The starting design is an antibody Fv modelled against a Rieske domain-containing protein from Burkholderiales. Its heavy chain lies along an acidic stretch of the target, and both chains close around a neighbouring aromatic patch.

Target sequence: MQQNEKWEAACDAADFDGEEMMECRAGERDVLLVRLGDRIVACPAICPHLEERLAFGFADGNVLTCSKHLWQWDLDTGDPMGVAEKRLAVAPVRIENGKIFVDTGPLACGDH

Starting design: VH: QVQLQESGPGLVKPSETLSLTCTVSGFKVKHRMLHWVRQAPGKGLEWLGVIAFSGKTDYNTPFTSRLTISVDTSKNQFSLKLSSVTAADTAVYYCARQVSASFDHWGQGTLVTVSS VL: EIVLTQSPDFQSVTPKEKVTITCRASQSVGQFFHWYQQKPDQSPKLLIKHVSTLESGIPSRFSGSGSGTDFTLTINSLEAEDAATYYCQQTLFRSSTFGQGTKLEIK

Co-folded model of the target and the binder:
């Protein structure tokens, strides 16, 4: 068995209902939930620069923009865009029994 | 339904501490970036500071020695204390939340007058 | 500190006219730039976020444009209820500043 999924409870789904973005804690990690149309993804709460919370930024379509150096990422892939030089980890999200869960496995492999 | 409401004394004496509370509903304070903004009568909007998810604060430079913003997650509230007030601190005080880099919801505001 | 300078400070306008309000930032703010409307004795109301994105429930006569340091709010066919003070805002670097405000009055 090779899969290293690590699903952690993050928050009540009702707390995110109708919201564009929200920080929460999944296990020992601070994460940012982002609504992309009909889907939800998660990423680390802190920009890969380690200088700014991504919650101060915004998402437009699939593109997340950091508020400090205007680094951008495609939230479908985690790929850097524009002037960004590092990937952003992007984690799967699911809703089960009224709770949002985040697979923190992808978040553990990043710069932290 | 997202709502924010400021409360506190409307009159504060010079040199004392101004203390306000923002009570919120429709969201949990622990999940949001939360701001205080003030507006002196007939004047523009002045940003005071923010408290983040982690409890970290950042204050507008003129206020760094006098301002404290704190959160009480059990009451779903956050607060402002401004010490050593003068007449220049007379203003309407607003709380606001930040989502997607803008302030999408504001309280009604509460007037605080600093007078003897 | 990022300073936002609005122009004009005050404008008296006729209904149905096009109104333009400008805001200049002292350094580039990217798309961390927003417009608010404040009617007398009310709290500010978000109109436009991220330079040009109209907030839900705001009439389409409002629009925003600009980039970098120079930004514009446009009201294409002014209505009487648009009499208010308008503020620009930047939210770069965890902090925020507001422009000094532009008051619109209806003739």
């Amino acid at each position: 068995m090779q899969q290293n999924e690590k699903w952690e409870a993050a928050c009540d789904a009702a707390d995110f209902d109708g919201e564009e973005m929200m920080e929460c804690r999944a296990g020992e990690r601070d994460v940012l939930l982002v609504r992309l149309g009909d889907r939800i993804v998660a990423c680390p709460a802190i920009c890969p620069h380690l200088e700014e919370r991504l919650a101060f930024g915004f998402a437009d379509g699939n593109v997340l923009t950091c508020s400090k150096h205007l680094w951008q990422w495609d939230l479908d892939t985690g790929d850097p865009m524009g002037v960004a030089e590092k990937r952003l980890a992007v984690a799967p999200v699911r809703i089960e029994n009224g709770k949002i869960f985040v697979d923190t496995g992808p978040l553990a492999c990043g710069d932290h | 339904q997202v709502q924010l409401q400021e409360s506190g004394p409307g009159l504060v004496k010079p040199s004392e501490t101004l203390s306000l509370t923002c009570t919120v509903s429709g969201f949990k304070v622990k999940h949001r970036m939360l701001h205080w903004v003030r507006q002196a009568p007939g004047k523009g909007l002045e940003w005071l500071g923010v408290i983040a998810f982690s409890g970290k604060t950042d204050y507008n430079t003129p206020f760094t020695s006098r301002l404290t913003i704190s959160v009480d997650t059990s009451k779903n509230q956050f607060s402002l204390k401004l010490s050593s007030v003068t007449a220049a601190d007379t203003a309407v005080y607003y709380c606001a939340r930040q989502v997607s880099a803008s302030f999408d919801h504001w309280g009604q505001g509460t007037l605080v007058t600093v007078s003897s | 500190e990022i300073v936002l300078t609005q122009s004009p400070d005050f404008q008296s306008v006729t209904p149905k006219e096009k109104v333009t309000i400008t805001c200049r930032a002292s350094q580039s703010v990217g798309q961390f730039f927003h417009w608010y409307q404040q009617k007398p004795d009310q709290s500010p109301k978000l109109l436009i976020k991220h330079v040009s994105t109209l907030e839900s429930g705001i009439p389409s006569r409002f629009s925003g444009s600009g980039s970098g340091t120079d930004f514009t709010l446009t009201i294409n066919s002014l209505e009487a209820e648009d009499a208010a003070t308008y503020y620009c805002q930047q939210t770069l670097f965890r902090s925020s500043t507001f422009g000094q405000g532009t008051k619109l009055e209806i003739k």

H: and L: mark the binder's heavy and light chains, each numbered sequentially, and residues without a prefix belong to the target. All structures and binding outcomes here are computed predictions, and none is measured.

On the acidic side, H:Lys28 pairs with Asp12 and Asp15, H:Arg32 and H:Arg97 with Glu19, and L:Lys49 with Glu20. The aromatic patch centres on Phe56 and Phe58. Each variant is made from the incumbent, the best design so far.

## Variant 1

Problem: H:Val50, in CDR-H2, rests against the helical residue Phe56. Is binding predicted to improve with H:valine 50 to threonine?

Solution: No, it is predicted to worsen, so valine stays. No reliable pose emerges. Threonine has nearly the same shape, which suggests that its hydroxyl suits the aromatic ring less well than a methyl does.

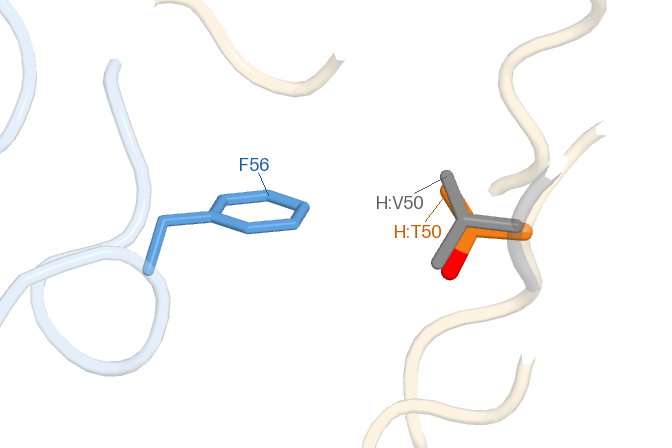
H:valine 50 to threonine beside Phe56, with the old side chain gray, the new one orange and the target blue. The close-ups each come from a single predicted structure, whose polar contacts are dashed; some don't hold up in repeat predictions, and the text doesn't count them.

## Variant 2

Problem: H:Ala101 touches Phe58 and makes a backbone hydrogen bond with Gly57. L:Phe32 covers Gly57, Phe58, Thr65 through Ser67, and Leu70. L:Arg94 pairs with Glu52 and leans on Phe56. Do H:alanine 101 to leucine, L:phenylalanine 32 to asparagine and L:arginine 94 to phenylalanine disrupt association?

Solution: Yes, predicted association is severely disrupted, and the incumbent stands. The binder cannot be placed with confidence. Crowding by leucine, lost aromatic packing and a lost salt bridge could each contribute.

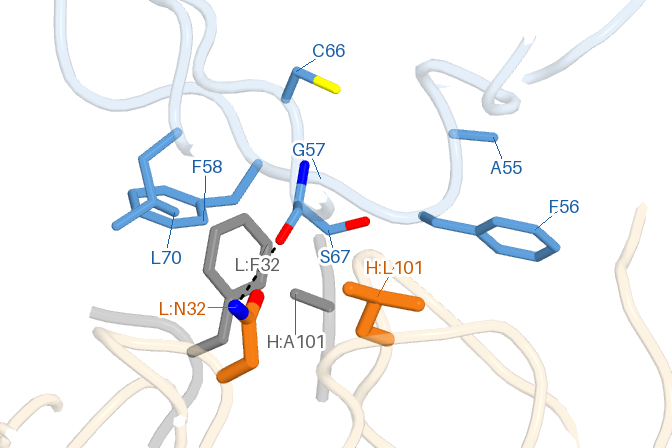
L:phenylalanine 32 to asparagine and H:alanine 101 to leucine near Gly57, Phe58 and Ser67.

## Variant 3

Problem: H:Arg32, in CDR-H1, pairs with Glu19, touches Met22 and hydrogen-bonds to the Met21 backbone. Is H:arginine 32 to tyrosine positive, negative or null for predicted affinity?

Solution: Positive, most likely, and this becomes the incumbent. Tyrosine keeps only the Met22 contact, while neighbouring H:His31 gains a backbone-to-backbone hydrogen bond with Glu23. A ring against methionine may settle the loop along this target strand.

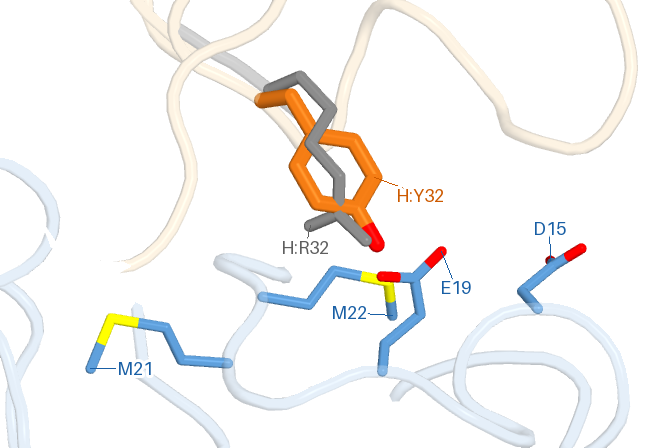
H:arginine 32 to tyrosine near Glu19, Met21 and Met22.

## Variant 4

Problem: The framework residue L:Lys49 forms a salt bridge with Glu20. If built, would L:lysine 49 to isoleucine beat the incumbent?

Solution: Probably not; it is predicted to fall far short, and lysine stays. The pose is uncertain, but isoleucine presumably leaves Glu20 without a positive partner.

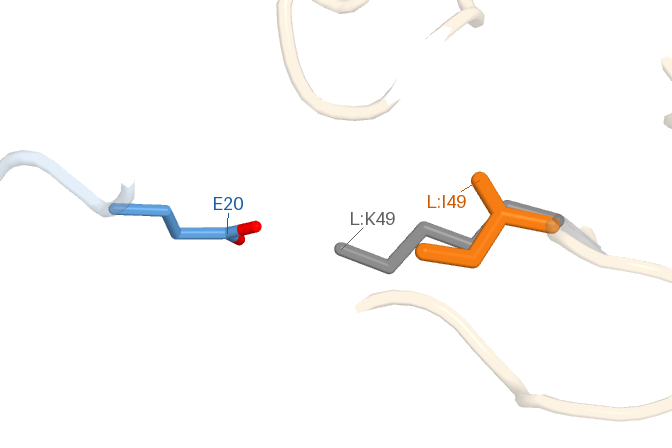
L:lysine 49 to isoleucine beside Glu20, overlaid on the earlier design's pose.

## Variant 5

Problem: In CDR-H3, H:Ser100 hydrogen-bonds to Glu20, and H:Ser102 makes no lasting contact. Will H:serine 100 to asparagine and H:serine 102 to arginine let the binder engage more strongly?

Solution: Yes, far more strongly in the prediction, and both are carried forward. Asparagine keeps the Glu20 bond, touches Phe58 and hydrogen-bonds to the Ala59 backbone. Arginine takes over the Glu20 salt bridge from L:Lys49. Elsewhere, H:Lys28 loses Asp12 and L:Phe32 loses Cys66. Together the mutations probably help CDR-H3 link the acidic loop to the Phe58 strand.

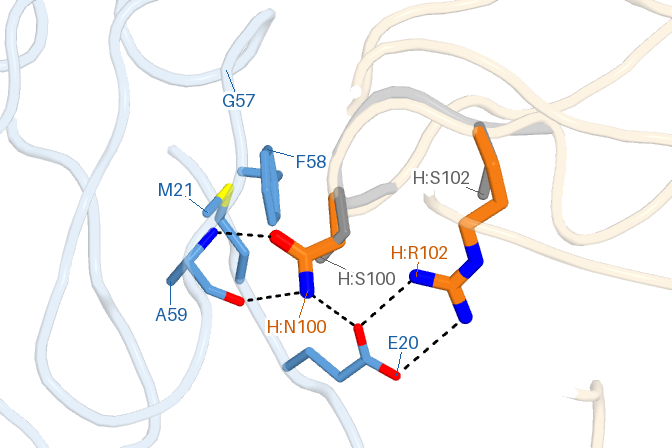
H:serine 100 to asparagine and H:serine 102 to arginine near Glu20, Phe58 and Ala59.

## Variant 6

Problem: H:Tyr32 touches Met22, H:Asn100 spans Glu20, Phe58 and Ala59, and L:Gln31 touches Phe58. Would H:tyrosine 32 to histidine, H:asparagine 100 to serine and L:glutamine 31 to aspartate change binding?

Solution: Yes, modelled binding is weaker, and none is kept. Histidine touches Glu19 and Met22, aspartate still meets Phe58, and H:Lys28 regains Asp12. Serine retains only Phe58. Its lost hydrogen bonds may matter, as may aspartate's negative charge facing an acidic target.

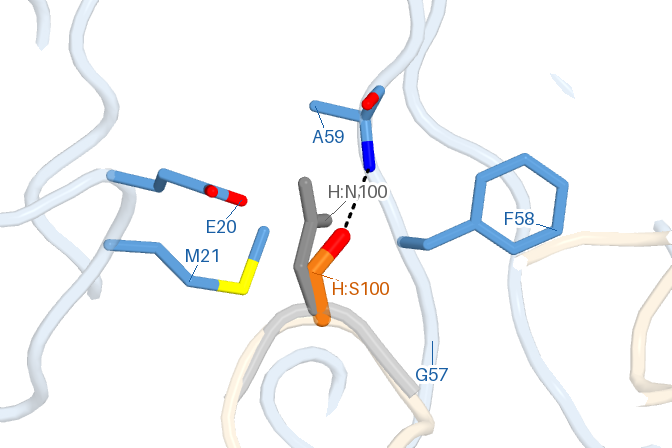
H:asparagine 100 to serine near Glu20, Phe58 and Ala59.

## Variant 7

Problem: H:Phe53, in CDR-H2, lies over Glu23, Cys24 and Asp30. L:Phe32, in CDR-L1, covers Gly57, Phe58, Thr65, Ser67 and Leu70. Is binding better with H:phenylalanine 53 to tyrosine and L:phenylalanine 32 to glutamate?

Solution: No, it is predicted to be far worse, and the incumbent stands. There is no dependable pose to inspect. Burying a carboxylate against Phe58 and Leu70 is a plausible cost, though the tyrosine's share is unknown.

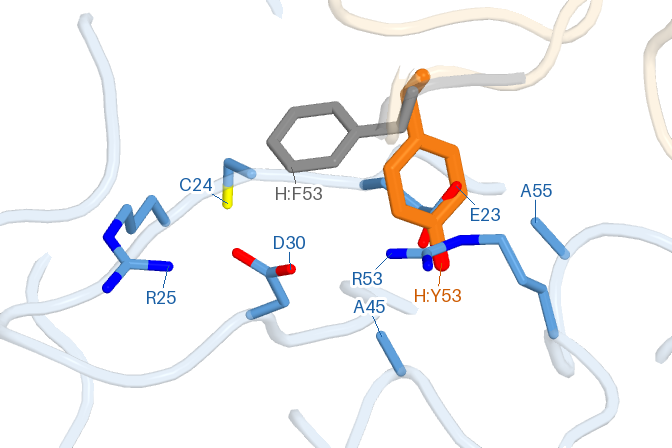
H:phenylalanine 53 to tyrosine near Glu23, Cys24 and Asp30, overlaid on the earlier design's pose.

## Variant 8

Problem: H:Arg102 forms a salt bridge with Glu20. Does H:arginine 102 to tyrosine disrupt association?

Solution: Yes, computed association suffers, so arginine stays. Tyrosine only grazes Glu20, and a neutral ring apparently cannot replace the charge pair.

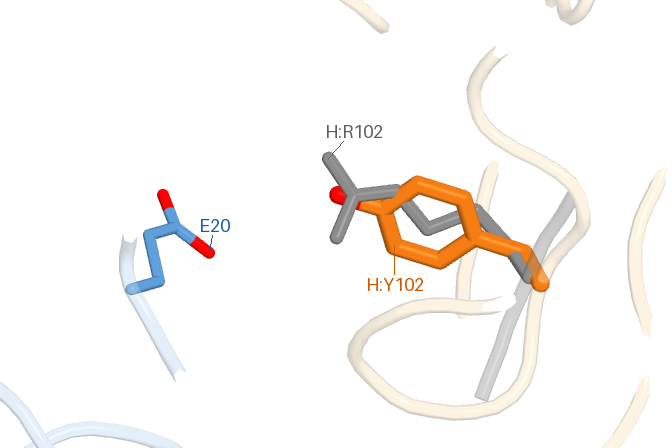
H:arginine 102 to tyrosine beside Glu20.

## Variant 9

Problem: H:Tyr32 rests on Met22, while H:Asn100 touches Phe58 and bonds to Glu20 and Ala59. How do H:tyrosine 32 to phenylalanine and H:asparagine 100 to leucine rate for predicted affinity: positive, negative or null?

Solution: Negative, most likely, and neither is kept. Phenylalanine meets Glu19 and Met22, and leucine lies against Glu20, Met21 and Phe58. Leucine is near asparagine's size but its side chain cannot hydrogen-bond, a likely cost that this pair does not isolate.

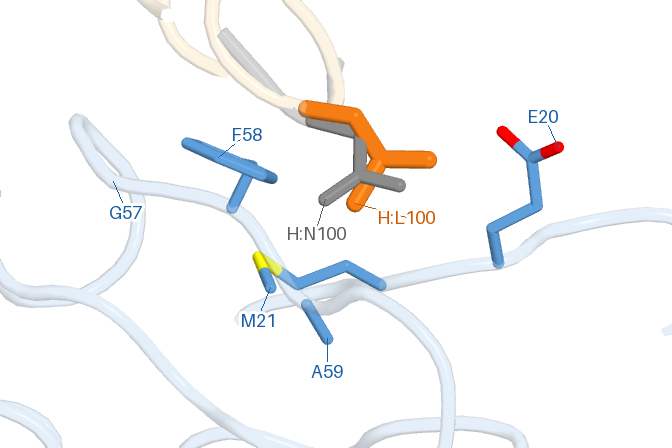
H:asparagine 100 to leucine near Glu20, Met21 and Phe58.

## Variant 10

Problem: H:Asn100 connects Glu20 with the Ala59 backbone, beside Phe58. Would a variant with only H:asparagine 100 to tyrosine beat the incumbent?

Solution: Probably not; its expected binding falls short, and asparagine stays. Tyrosine contacts Glu20, Met21, Phe58 and Ala59 without hydrogen-bonding to them. Added packing seems a poor trade for those bonds.

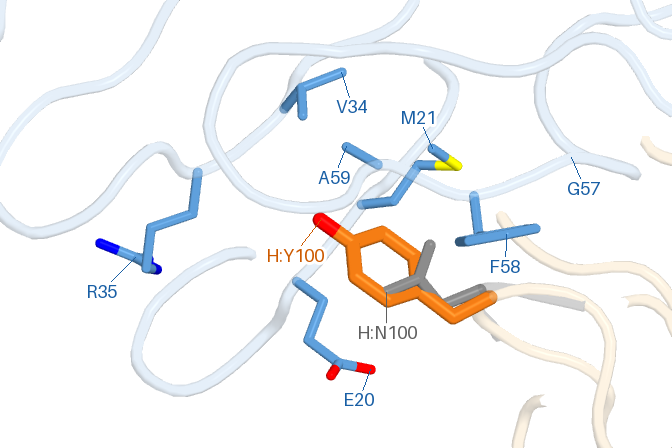
H:asparagine 100 to tyrosine among Glu20, Met21, Phe58 and Ala59.

## Variant 11

Problem: H:Lys28 pairs with Asp15, H:Met33 touches Arg53, Ala55 and Phe56, and H:Phe53 covers Glu23, Cys24 and Asp30. Will H:lysine 28 to tyrosine, H:methionine 33 to tyrosine and H:phenylalanine 53 to serine strengthen engagement?

Solution: No, predicted engagement is about as strong, and the incumbent stands. H:Tyr28 touches Asp15 without a salt bridge, H:Ser53 loses steady contact, and L:Phe93 loses its backbone bond with Ser67. However, H:Tyr33 keeps methionine's contacts and hydrogen-bonds to Glu23, and H:Gln98 meets Phe56. Gains and losses may cancel.

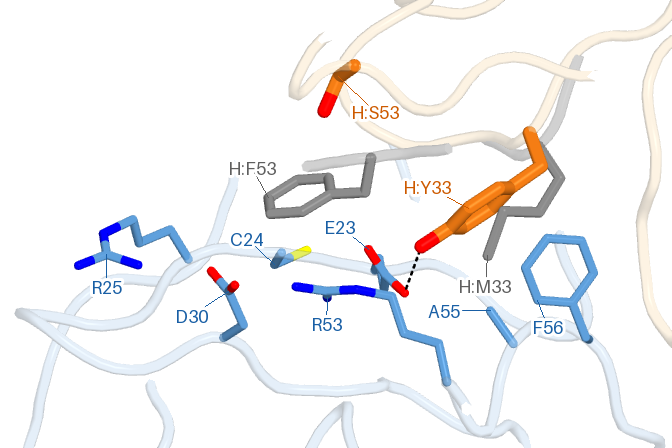
H:methionine 33 to tyrosine and H:phenylalanine 53 to serine near Glu23, Arg53 and Phe56.

## Variant 12

Problem: H:Asn100 sits against Phe58, bonded to Ala59 and the acidic Glu20. Would H:asparagine 100 to arginine leave binding any different?

Solution: Yes, it is predicted to be far weaker, so asparagine stays. No trustworthy pose results. Despite its complementary charge, arginine may be too long here, and Glu20 already has H:Arg102 as a partner.

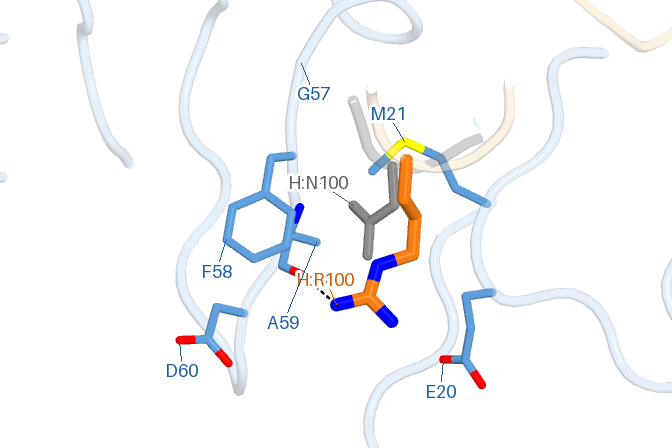
H:asparagine 100 to arginine near Glu20, Phe58, Ala59 and Asp60.

## Variant 13

Problem: H:Lys28 pairs with Asp15. In CDR-L3, L:Leu92 touches Ser67, while L:Phe93 bonds to it backbone to backbone and leans on Lys68. Is binding better with H:lysine 28 to asparagine, L:leucine 92 to threonine and L:phenylalanine 93 to serine?

Solution: No, computed binding is far worse, and none is kept. Asparagine loses Asp15 and threonine only brushes Ser67. Serine keeps the backbone bond and bonds further to Ser67, but gives up Lys68. Losing charge pairing and packing together probably explains the drop.

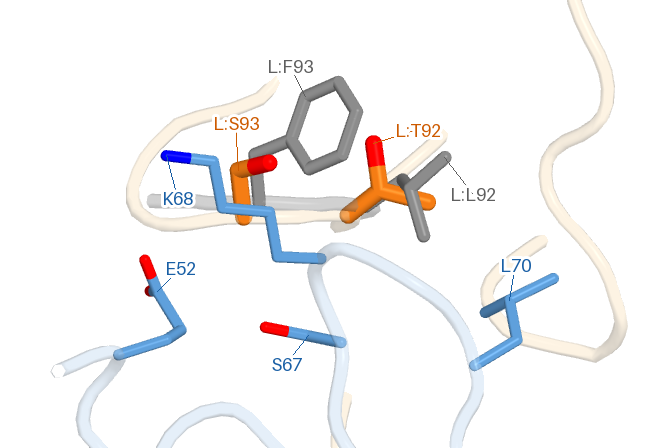
L:leucine 92 to threonine and L:phenylalanine 93 to serine near Ser67, Lys68 and Leu70.

## Variant 14

Problem: H:Tyr32 touches Met22, and L:Phe32 covers the surface around Phe58, Thr65 and Leu70. Do H:tyrosine 32 to asparagine and L:phenylalanine 32 to tyrosine disrupt association?

Solution: Yes, modelled association weakens, and the incumbent stands. Asparagine loses Met22. L:Tyr32 hydrogen-bonds to the backbones of Phe58, Thr65 and Ser67 but leaves Leu70. L:Phe93 trades its Ser67 bond for packing, and H:Lys28 regains Asp12. The new polar contacts apparently do not repay these losses.

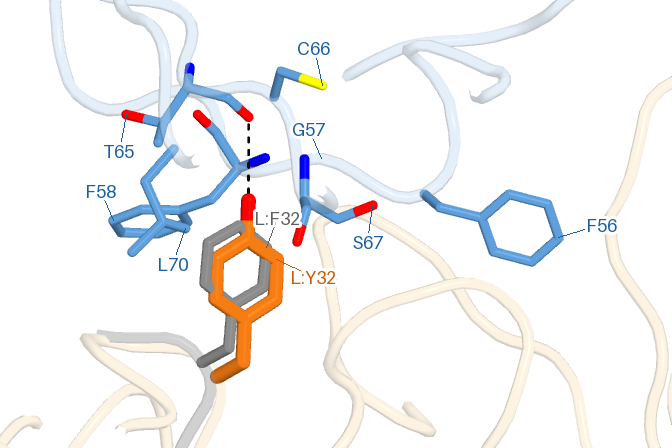
L:phenylalanine 32 to tyrosine near Phe58, Thr65, Ser67 and Leu70.

## Variant 15

Problem: H:Tyr32 rests on Met22, and L:Thr91, in CDR-L3, grazes Phe56. Would a variant with H:tyrosine 32 to threonine and L:threonine 91 to methionine beat the incumbent?

Solution: Probably not; it is predicted to fall short and is set aside. Neither new residue holds a target contact, H:His31 loses Cys24, and H:Phe53 loses Asp30. This fits a role for the tyrosine in seating the heavy chain, although methionine may contribute.

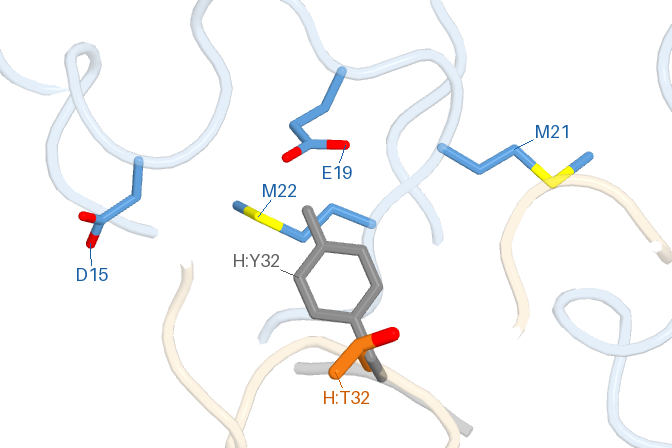
H:tyrosine 32 to threonine near Glu19, Met21 and Met22.

## Variant 16

Problem: H:Arg102 pairs with Glu20 in the target's acidic loop. Would H:arginine 102 to lysine alter binding?

Solution: No, predicted binding is essentially unchanged, and arginine stays. Lysine forms the same salt bridge. Given the tyrosine result, charge seems to matter more here than exact shape.

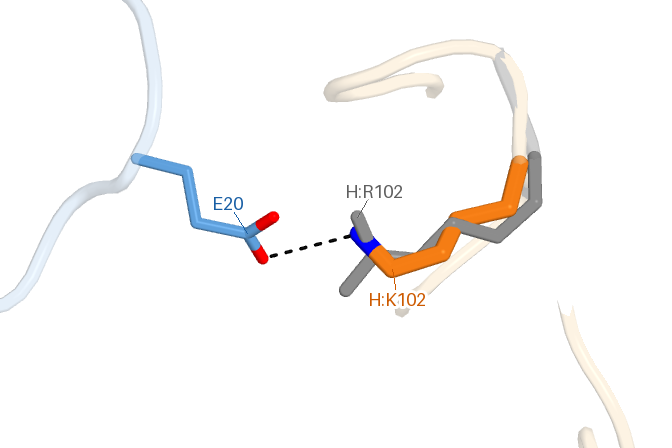
H:arginine 102 to lysine beside Glu20.

## Variant 17

Problem: H:Met33 touches Arg53, Ala55 and Phe56, and H:Ser54, in CDR-H2, brushes Arg53. L:Phe93 leans on Lys68 and bonds to the Ser67 backbone. Will H:methionine 33 to proline, H:serine 54 to lysine and L:phenylalanine 93 to glycine strengthen engagement?

Solution: Yes, predicted engagement is far stronger, and this becomes the incumbent. Lysine forms a salt bridge with Asp30, despite the like charge of nearby Arg25. Proline keeps Phe56, and glycine keeps the Ser67 bond. H:Lys28 regains Asp12, H:Phe53 reaches Arg53, and H:Gln98 meets Phe56. The new charge pair and smaller side chains may seat the binder better, but no single mutation can take the credit.

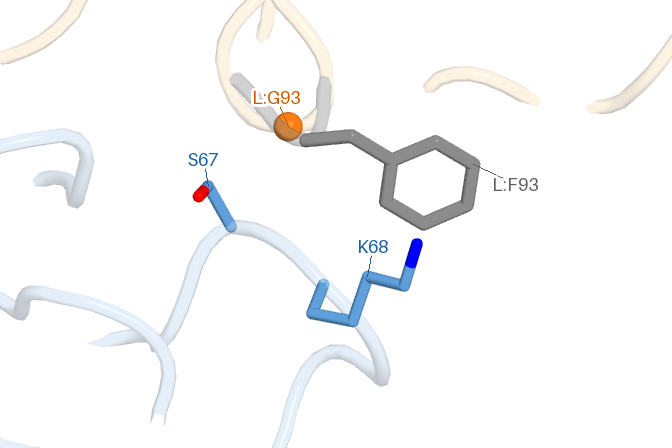
L:phenylalanine 93 to glycine beside Ser67 and Lys68.

## Variant 18

Problem: H:Phe53 now covers Glu23, Cys24, Arg25, Asp30 and Arg53. Is H:phenylalanine 53 to methionine positive, negative or null for predicted affinity?

Solution: Null, most likely, so phenylalanine stays. Methionine retains only Glu23 and Arg53. H:Lys28 loses Asp12, H:His31 its backbone-to-backbone bond with Glu23, and H:Lys54 its packing against Asp30. The contacts do not explain why these losses cost so little.

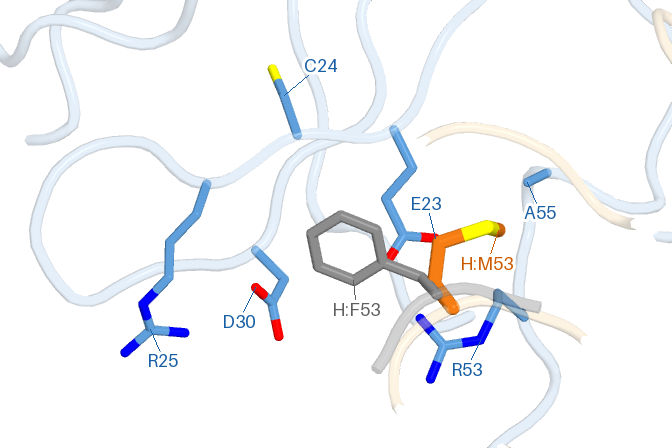
H:phenylalanine 53 to methionine near Glu23, Asp30 and Arg53.

## What the predictions favor

The best design is variant 17, which also carries the mutations of variants 3 and 5 and is predicted to bind far better than the start.

Final design: VH: QVQLQESGPGLVKPSETLSLTCTVSGFKVKHYPLHWVRQAPGKGLEWLGVIAFKGKTDYNTPFTSRLTISVDTSKNQFSLKLSSVTAADTAVYYCARQVNARFDHWGQGTLVTVSS VL: EIVLTQSPDFQSVTPKEKVTITCRASQSVGQFFHWYQQKPDQSPKLLIKHVSTLESGIPSRFSGSGSGTDFTLTINSLEAEDAATYYCQQTLGRSSTFGQGTKLEIK

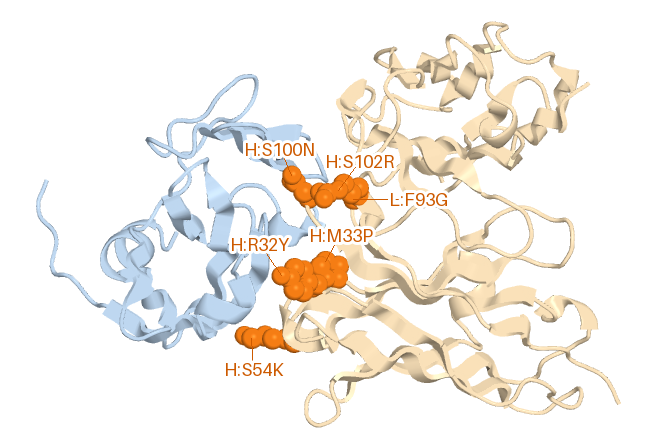
The final complex, with the target pale blue, the binder pale orange and side chains that differ from the start as orange spheres.

The predictions favor positive partners for the target's acids, most clearly Glu20. L:Lys49 serves it at first, and later either arginine or lysine at H:102. H:Lys28, H:Arg97 and H:Lys54 meet Asp12 and Asp15, Glu19, and Asp30 respectively, though their separate worth is untested. At H:100 the preference is for asparagine, compact and able to hydrogen-bond to both Glu20 and the Ala59 backbone.

For packing, they favor H:Tyr32 on Met22, H:Val50 on Phe56 and, judging only from combined mutations, L:Phe32 across Phe58 and Leu70. There is more latitude at H:53, which accepts methionine, and, in combination, at H:33 and L:93, where proline and glycine keep the Phe56 contact and the Ser67 backbone bond.

They disfavor removing Glu20's charged partner, placing bulky side chains at H:100, and putting polar groups in place of the nonpolar ones at H:50 and probably L:32.